# Nanobody design against a bacterial HNH domain-containing protein

Target sequence: MFASPEREAGMIGEYECELCERIVGEVTKHHLIPRTRHSNKKNKKEFDRTEVRTRLALFCRPCHKQVHAVLTEKQLERDYNTLDFLKEHEEIAKFIAWIKTKPAGTQVTVRTNKKKGR

Starting nanobody, numbered sequentially along the chain: EVQLQASGGGFVQPGGSLRLSCAASGSLLRVGAVGWFRQAPGKEREFVSAIETVGGSESYYADSVKGRFTISRDNSKNTVYLQMNSLRAEDTATYYCAPASRLYGRGAEDYWGQGTQVTVSS

Structure prediction before any mutation:
Amino acid sequence: MFASPEREAGMIGEYECELCERIVGEVTKHHLIPRTRHSNKKNKKEFDRTEVRTRLALFCRPCHKQVHAVLTEKQLERDYNTLDFLKEHEEIAKFIAWIKTKPAGTQVTVRTNKKKGR
Amino acid sequence: EVQLQASGGGFVQPGGSLRLSCAASGSLLRVGAVGWFRQAPGKEREFVSAIETVGGSESYYADSVKGRFTISRDNSKNTVYLQMNSLRAEDTATYYCAPASRLYGRGAEDYWGQGTQVTVSS
């Protein structure tokens, strides 16, 4: 039983997804440093405590799901903790290029992440 | 692409107050949070404060400014405010605002804009 990145309540309106740049009707908050890592001793040495809490971006649900399907929380914390690094990741960049061709309400099946089993 | 512009700086005596504004070129709802940072000549950039622009409006402060500075937002005016009270000489710096997702990392400077100078002088 896993907490979903989508546990955070979505915000309804007209927003720009900060990953794919589409204007969408719902976004969720993505912490660029994952919340499960905020109290980690290593993070306290490497990041200002306030920085960790304020480093967030707004992603549409498909983009949010894709980021967590492709990257582990350790990878997000260490290697992909900025929007620019996320957008440079090969699989994320391919997904962005693809999702940009879709209408905002398009339902997207996110690939099963091998790192999470099944 | 939302651009943010800081303004409202000036000269003030120690103990005085200033209110800075961070005006967005579009809706604040297109960014997750807005942050303030400052930089004095020859010094590294320092985080000051941030506020979430959506949801419950959580606010964050660096320890050096807690109790003296208050951050707020007005989404109808697409503006974030930083009320600075009990100012000290060490608060002298250029103050910048940017989306919080862009405060750190490669290319962050592209989002800082011109900044606004705050000078606290006895």
């Amino acid at each position: 039983m896993f907490a979903s990145p989508e546990r955070e309540a979505g915000m309804i309106g007209e927003y720009e997804c900060e990953l794919c740049e589409r204007i969408v009707g719902e976004v969720t908050k993505h912490h660029l440093i994952p919340r499960t890592r905020h109290s980690n001793k290593k993070n306290k040495k490497e990041f200002d405590r306030t920085e960790v809490r304020t480093r967030l971006a707004l992603f549409c649900r498909p983009c949010h799901k894709q980021v967590h399907a492709v990257l582990t929380e350790k990878q997000l914390e260490r290697d992909y903790n900025t929007l620019d690094f996320l957008k440079e990741h090969e699989e994320i960049a391919k997904f962005i290029a693809w999702i940009k061709t879709k209408p905002a309400g398009t339902q997207v099946t996110v690939r099963t992440n091998k790192k999470k089993g099944r | 692409e939302v651009q943010l512009q800081a303004s409202g700086g000036g000269f003030v005596q120690p103990g005085g107050s200033l209110r800075l504004s961070c005006a967005a070129s579009g809706s604040l709802l297109r960014v997750g949070a807005v942050g303030w940072f400052r930089q004095a000549p020859g010094k590294e950039r320092e985080f000051v404060s941030a506020i979430e622009t959506v949801g419950g409006s959580e606010s964050y402060y660096a320890d050096s400014v807690k109790g003296r500075f208050t951050i707020s937002r007005d989404n109808s005016k697409n503006t974030v405010y930083l009320q600075m009270n009990s100012l000290r000489a060490e608060d002298t710096a250029t103050y910048y605002c940017a989306p919080a997702s862009r405060l750190y990392g490669r290319g962050a400077e592209d989002y800082w804009g011109q900044g606004t100078q705050v000078t606290v002088s006895s």

All structures and binding effects here are computed rather than measured, and may be mistaken.

## Mutant 1

Ala50Ser/Arg106Gly left predicted binding essentially unchanged. It added a hydroxyl in CDR2 and removed a positive side chain from CDR3, but neither version docked convincingly. The starting nanobody remained the template, the best design so far.

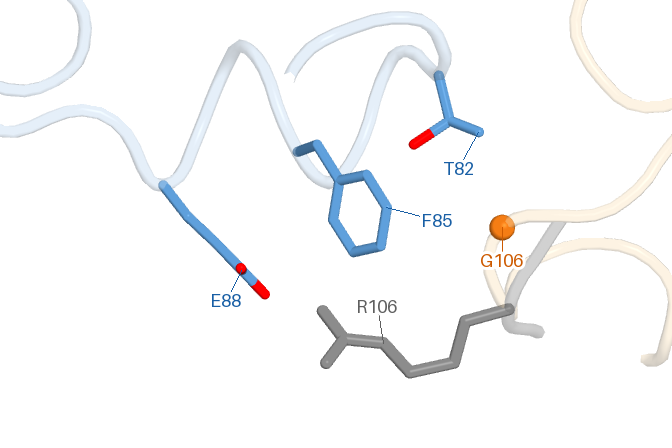
Arg106Gly (old side chain gray, new orange) with target Thr82, Phe85 and Glu88 (blue). Dashes in these pictures mark polar contacts in a single prediction; the text goes by what most predictions agree on, which may be fewer bonds.

## Mutant 2

Val54Trp/Ser101Trp underperformed the template in silico. Large aromatic rings in CDR2 and CDR3 offered more surface to bury, yet no reliable binding mode emerged.

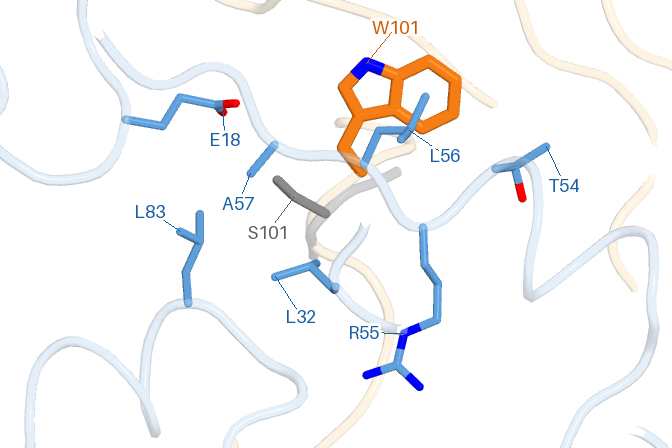
Ser101Trp with target Leu32, Arg55, Leu56 and Leu83.

## Mutant 3

Val54Leu/Ser101Pro came out behind in the prediction. A longer aliphatic side chain in CDR2 and a backbone-restricting proline in CDR3 left the docking uncertain.

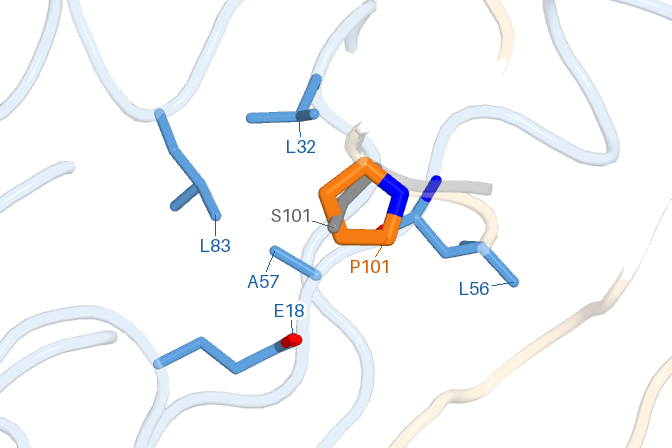
Ser101Pro with target Leu32, Leu56, Ala57 and Leu83.

## Mutant 4

Ser101Pro/Tyr104Phe/Arg106Thr was expected to hurt binding. These edits made CDR3 less polar, but without a credible complex the loss could not be traced to any contact.

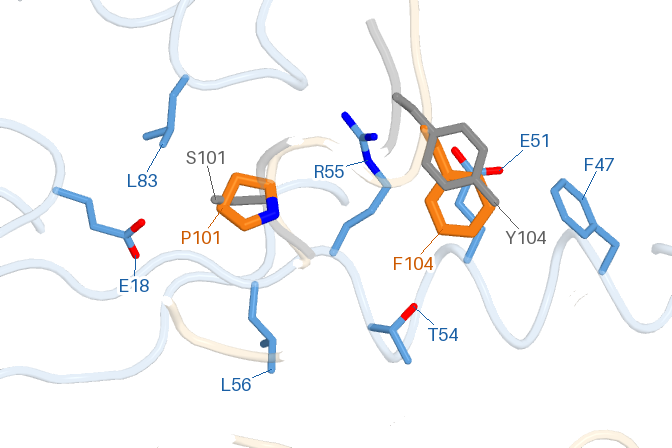
Tyr104Phe and Ser101Pro with target Glu51, Thr54, Arg55 and Leu83.

## Mutant 5

With Ser101Asp/Arg106Ser, predicted binding was reduced. CDR3 gained a negative charge and lost a positive one, and the nanobody's placement stayed unresolved.

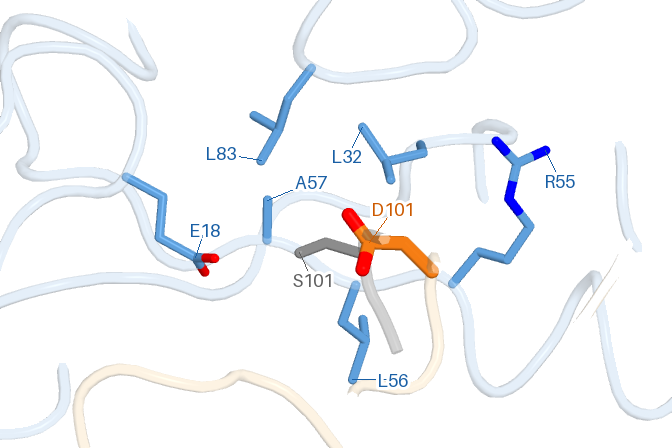
Ser101Asp with target Glu18, Arg55, Leu56 and Leu83.

## Mutant 6

Ala50Ile/Arg102Glu underperformed in silico. It enlarged a CDR2 side chain and reversed a CDR3 charge, with no dependable interface to explain the result.

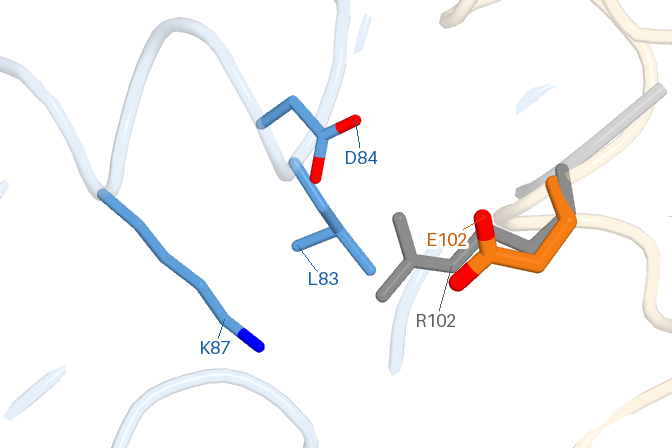
Arg102Glu with target Leu83, Asp84 and Lys87.

## Mutant 7

Gly55Leu/Ala108Arg came out far ahead in the prediction and became the template. The nanobody now had a defined binding mode. In CDR2, Leu55 lay against target Val27, Thr28, Lys29 and Leu58, supplying nonpolar surface that glycine lacks. In CDR3, Arg108 formed a salt bridge with target Glu88, rested on Phe85 and made a backbone hydrogen bond to Asp84. Either edit, or both, may have anchored the complex.

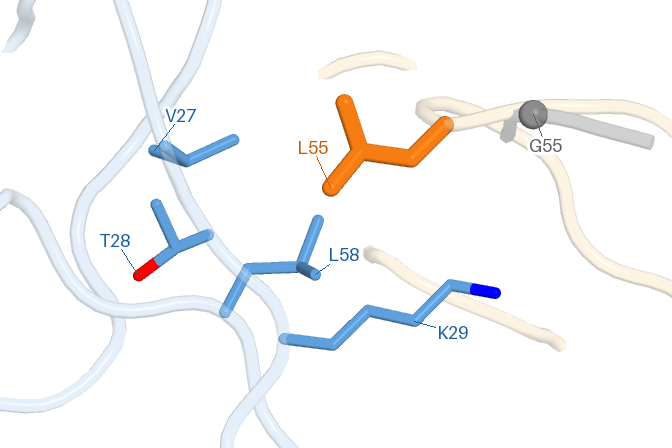
Gly55Leu with target Val27, Thr28, Lys29 and Leu58.

## Mutant 8

Predicted binding fell with Arg30Lys/Gly32Leu/Tyr104Trp. In CDR1, Arg30 had covered target Tyr15, Glu16 and Ile23, whereas lysine only grazed Glu14. Leu32 added packing on target Lys29 and Leu56 through Leu58. Trp104 kept the tyrosine's contacts with target Glu51 and Arg55 but lost its hydrogen bond to Thr54, and the nanobody's Phe47 also left that threonine. These losses may have outweighed the new packing.

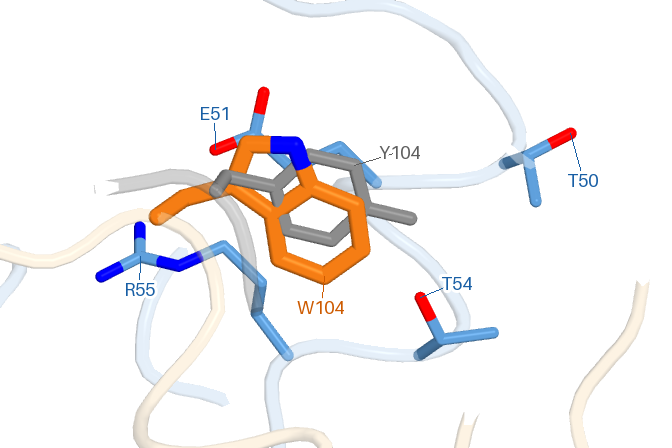
Tyr104Trp with target Thr50, Glu51, Thr54 and Arg55.

## Mutant 9

Ser101Tyr/Tyr104Thr was expected to hurt binding severely. The defined binding mode disappeared. Ser101 had sat against target Ala57, where a ring may not fit, and threonine was probably too short to replace Tyr104 against target Glu51, Thr54 and Arg55.

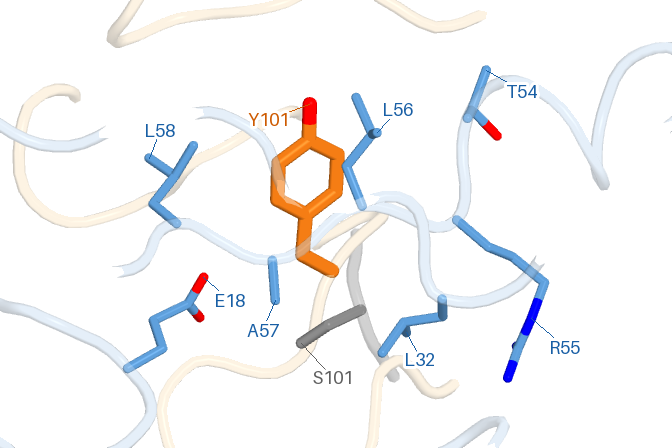
Ser101Tyr with target Leu32, Arg55, Leu56 and Ala57.

## Mutant 10

Arg30Pro/Gly32Ala/Tyr104Trp outperformed the template in silico and replaced it. The nanobody shifted, with Pro30 retaining only target Tyr15 among the arginine's partners and Ala32 nestling against target Leu56 and Leu58. Trp104 spread across target Asp48, Thr50, Glu51 and Arg55 and hydrogen-bonded to Thr54. Framework residues Arg73 and Asn75 also reached target Phe2.

Mutant 8 had the same tryptophan, so the CDR1 edits made the difference between the two. Their compact side chains may have let the indole seat more fully.

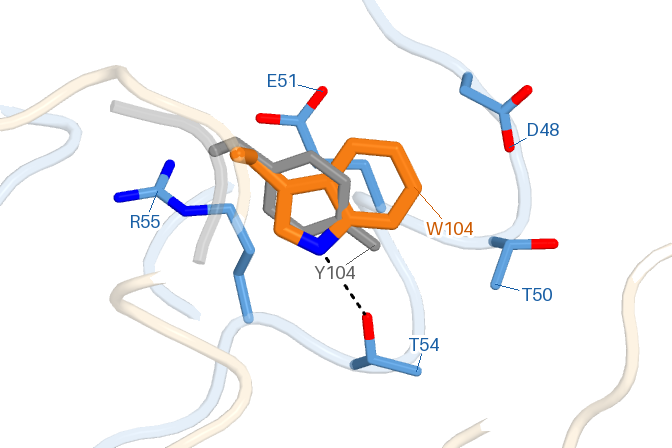
Tyr104Trp with target Asp48, Thr50, Glu51, Thr54 and Arg55.

## Mutant 11

Ser101Ala/Gly107Asp improved predicted binding, and both edits were carried forward. Ser101 had only brushed the target in the shifted complex, while Ala101 met target Leu83, a suitable partner for a methyl group. The nanobody's Arg102 gained contact with that leucine too, and Tyr111 hydrogen-bonded to target Asp84 as Arg108 lost its backbone bond there.

Gly107 had made little contact, and Asp107 brought a negative charge close to target Asp84. That is normally unfavorable, so the gain may have come despite it.

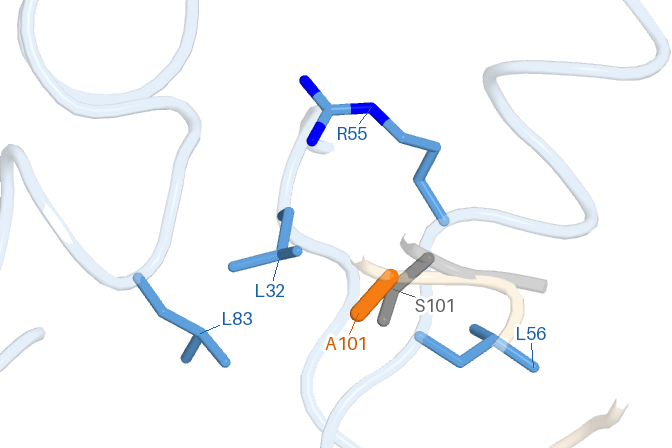
Ser101Ala with target Leu32, Arg55, Leu56 and Leu83.

## Mutant 12

Leu55Gly/Trp104Tyr fell far behind the template in the prediction. Restoring these starting residues moved the nanobody. Gly55 lost the leucine's packing on target Val27 through Lys29 and its backbone hydrogen bond to Lys29. Tyr104 kept only target Glu51 and Arg55, and Arg106 lost its salt bridge to Glu51. Two anchors seem to have weakened at once.

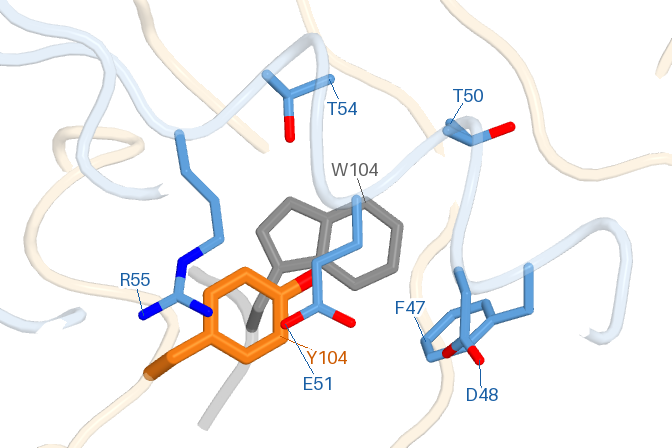
Trp104Tyr with target Asp48, Thr50, Glu51, Thr54 and Arg55.

## Mutant 13

Arg102Phe/Trp104His/Arg108Tyr sharply reduced predicted binding. The arginines had paired with target Asp84 and Glu88, but their uncharged replacements found no lasting partners. The nanobody shifted, and His104 merely skimmed target Thr82, away from the tryptophan's site. Losing both charge pairing and the broad indole probably loosened CDR3.

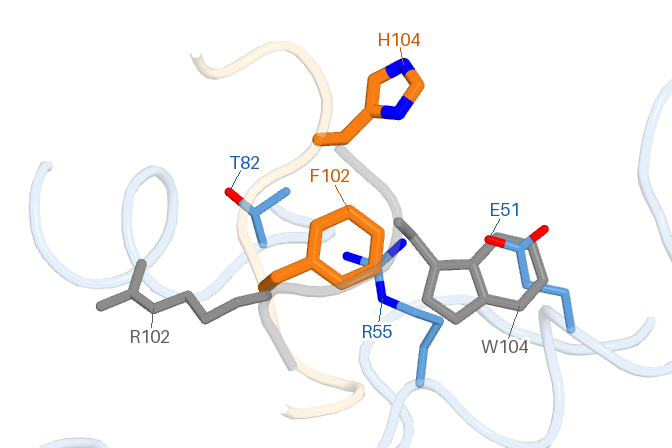
Trp104His and Arg102Phe with target Glu51, Arg55 and Thr82, the old binder superimposed on the new pose.

## Mutant 14

Trp104Asp/Arg106Asp underperformed by a wide margin in silico. Arg106 had lain along target Phe47 and Arg55 and paired with Glu51, whereas Asp106 made no stable contact. In the displaced complex, Asp104 gave up the indole's packing and ended up near target Asp84. Short acidic side chains appear poorly suited to a patch containing Asp48 and Glu51.

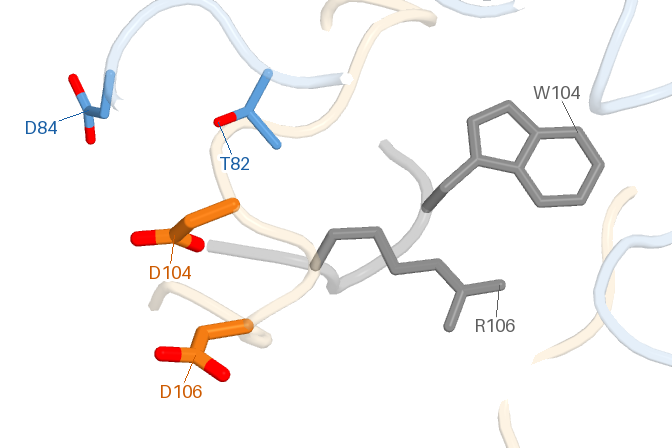
Trp104Asp and Arg106Asp with target Thr82 and Asp84, the old binder superimposed on the new pose.

## Mutant 15

Ala33Asn/Leu55Gln came out behind in the prediction. Asn33 hydrogen-bonded to the backbone of target Thr54, where alanine had made no steady contact. However, Gln55 abandoned target Val27 through Lys29 for Met11. As in mutant 12, this suggests that the patch prefers a hydrophobic side chain.

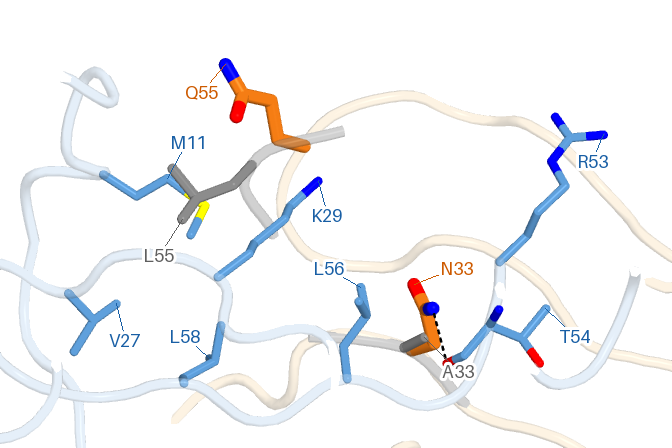
Leu55Gln and Ala33Asn with target Met11, Val27, Lys29 and Thr54.

## Mutant 16

Leu29His/Arg108Thr performed about as well as the template in silico and was not kept. In CDR1, His29 retained target Glu16 and traded Glu14 for Ile23. Thr108 lost the salt bridge to target Glu88, while Ala101 gained a backbone hydrogen bond to target Arg55. The bridge was apparently dispensable in this template, or its loss was offset.

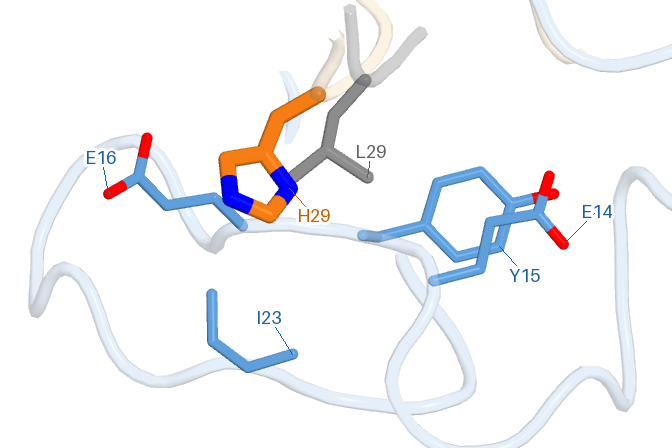
Leu29His with target Glu14, Tyr15, Glu16 and Ile23.

## Best design

Mutant 11 was the best overall, with a confidently modelled interface and predicted binding far better than the start. It carried Arg30Pro/Gly32Ala/Gly55Leu/Ser101Ala/Trp104 in place of Tyr104, together with Gly107Asp/Ala108Arg.

Final sequence: EVQLQASGGGFVQPGGSLRLSCAASGSLLPVAAVGWFRQAPGKEREFVSAIETVLGSESYYADSVKGRFTISRDNSKNTVYLQMNSLRAEDTATYYCAPAARLWGRDREDYWGQGTQVTVSS

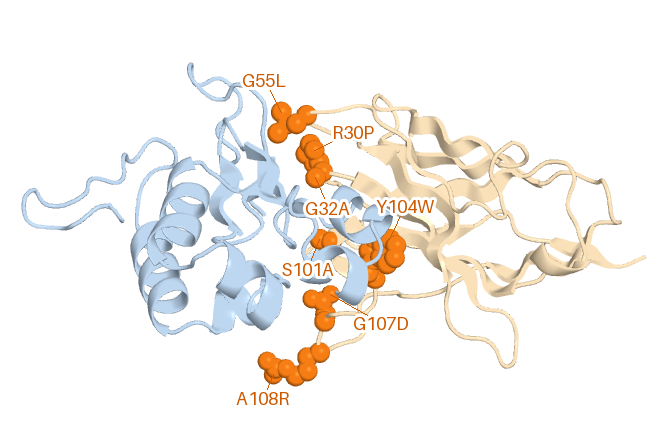
The final complex, with the target pale blue, the nanobody pale orange and side chains that differ from the start as orange spheres.

## What the target wants

The predictions favor two main anchors, although no edit was tested alone. One is a hydrophobic side chain at nanobody position 55, against target Val27 through Lys29. The other is a large aromatic at 104, tryptophan in the best design, spanning target Asp48, Thr50, Glu51, Thr54 and Arg55.

Around these, they favor arginines at 102 and 106, paired with target Asp84 and Glu51, and compact nonpolar residues at 30, 32 and 101, facing target Tyr15, Leu56/Leu58 and Leu83 respectively. Positions 29 and 108 appear more tolerant.

The predictions argue against glycine or glutamine at 55, smaller nonaromatic residues or histidine at 104, acidic residues at 102 or 106, and bulky side chains at 101 and possibly 32.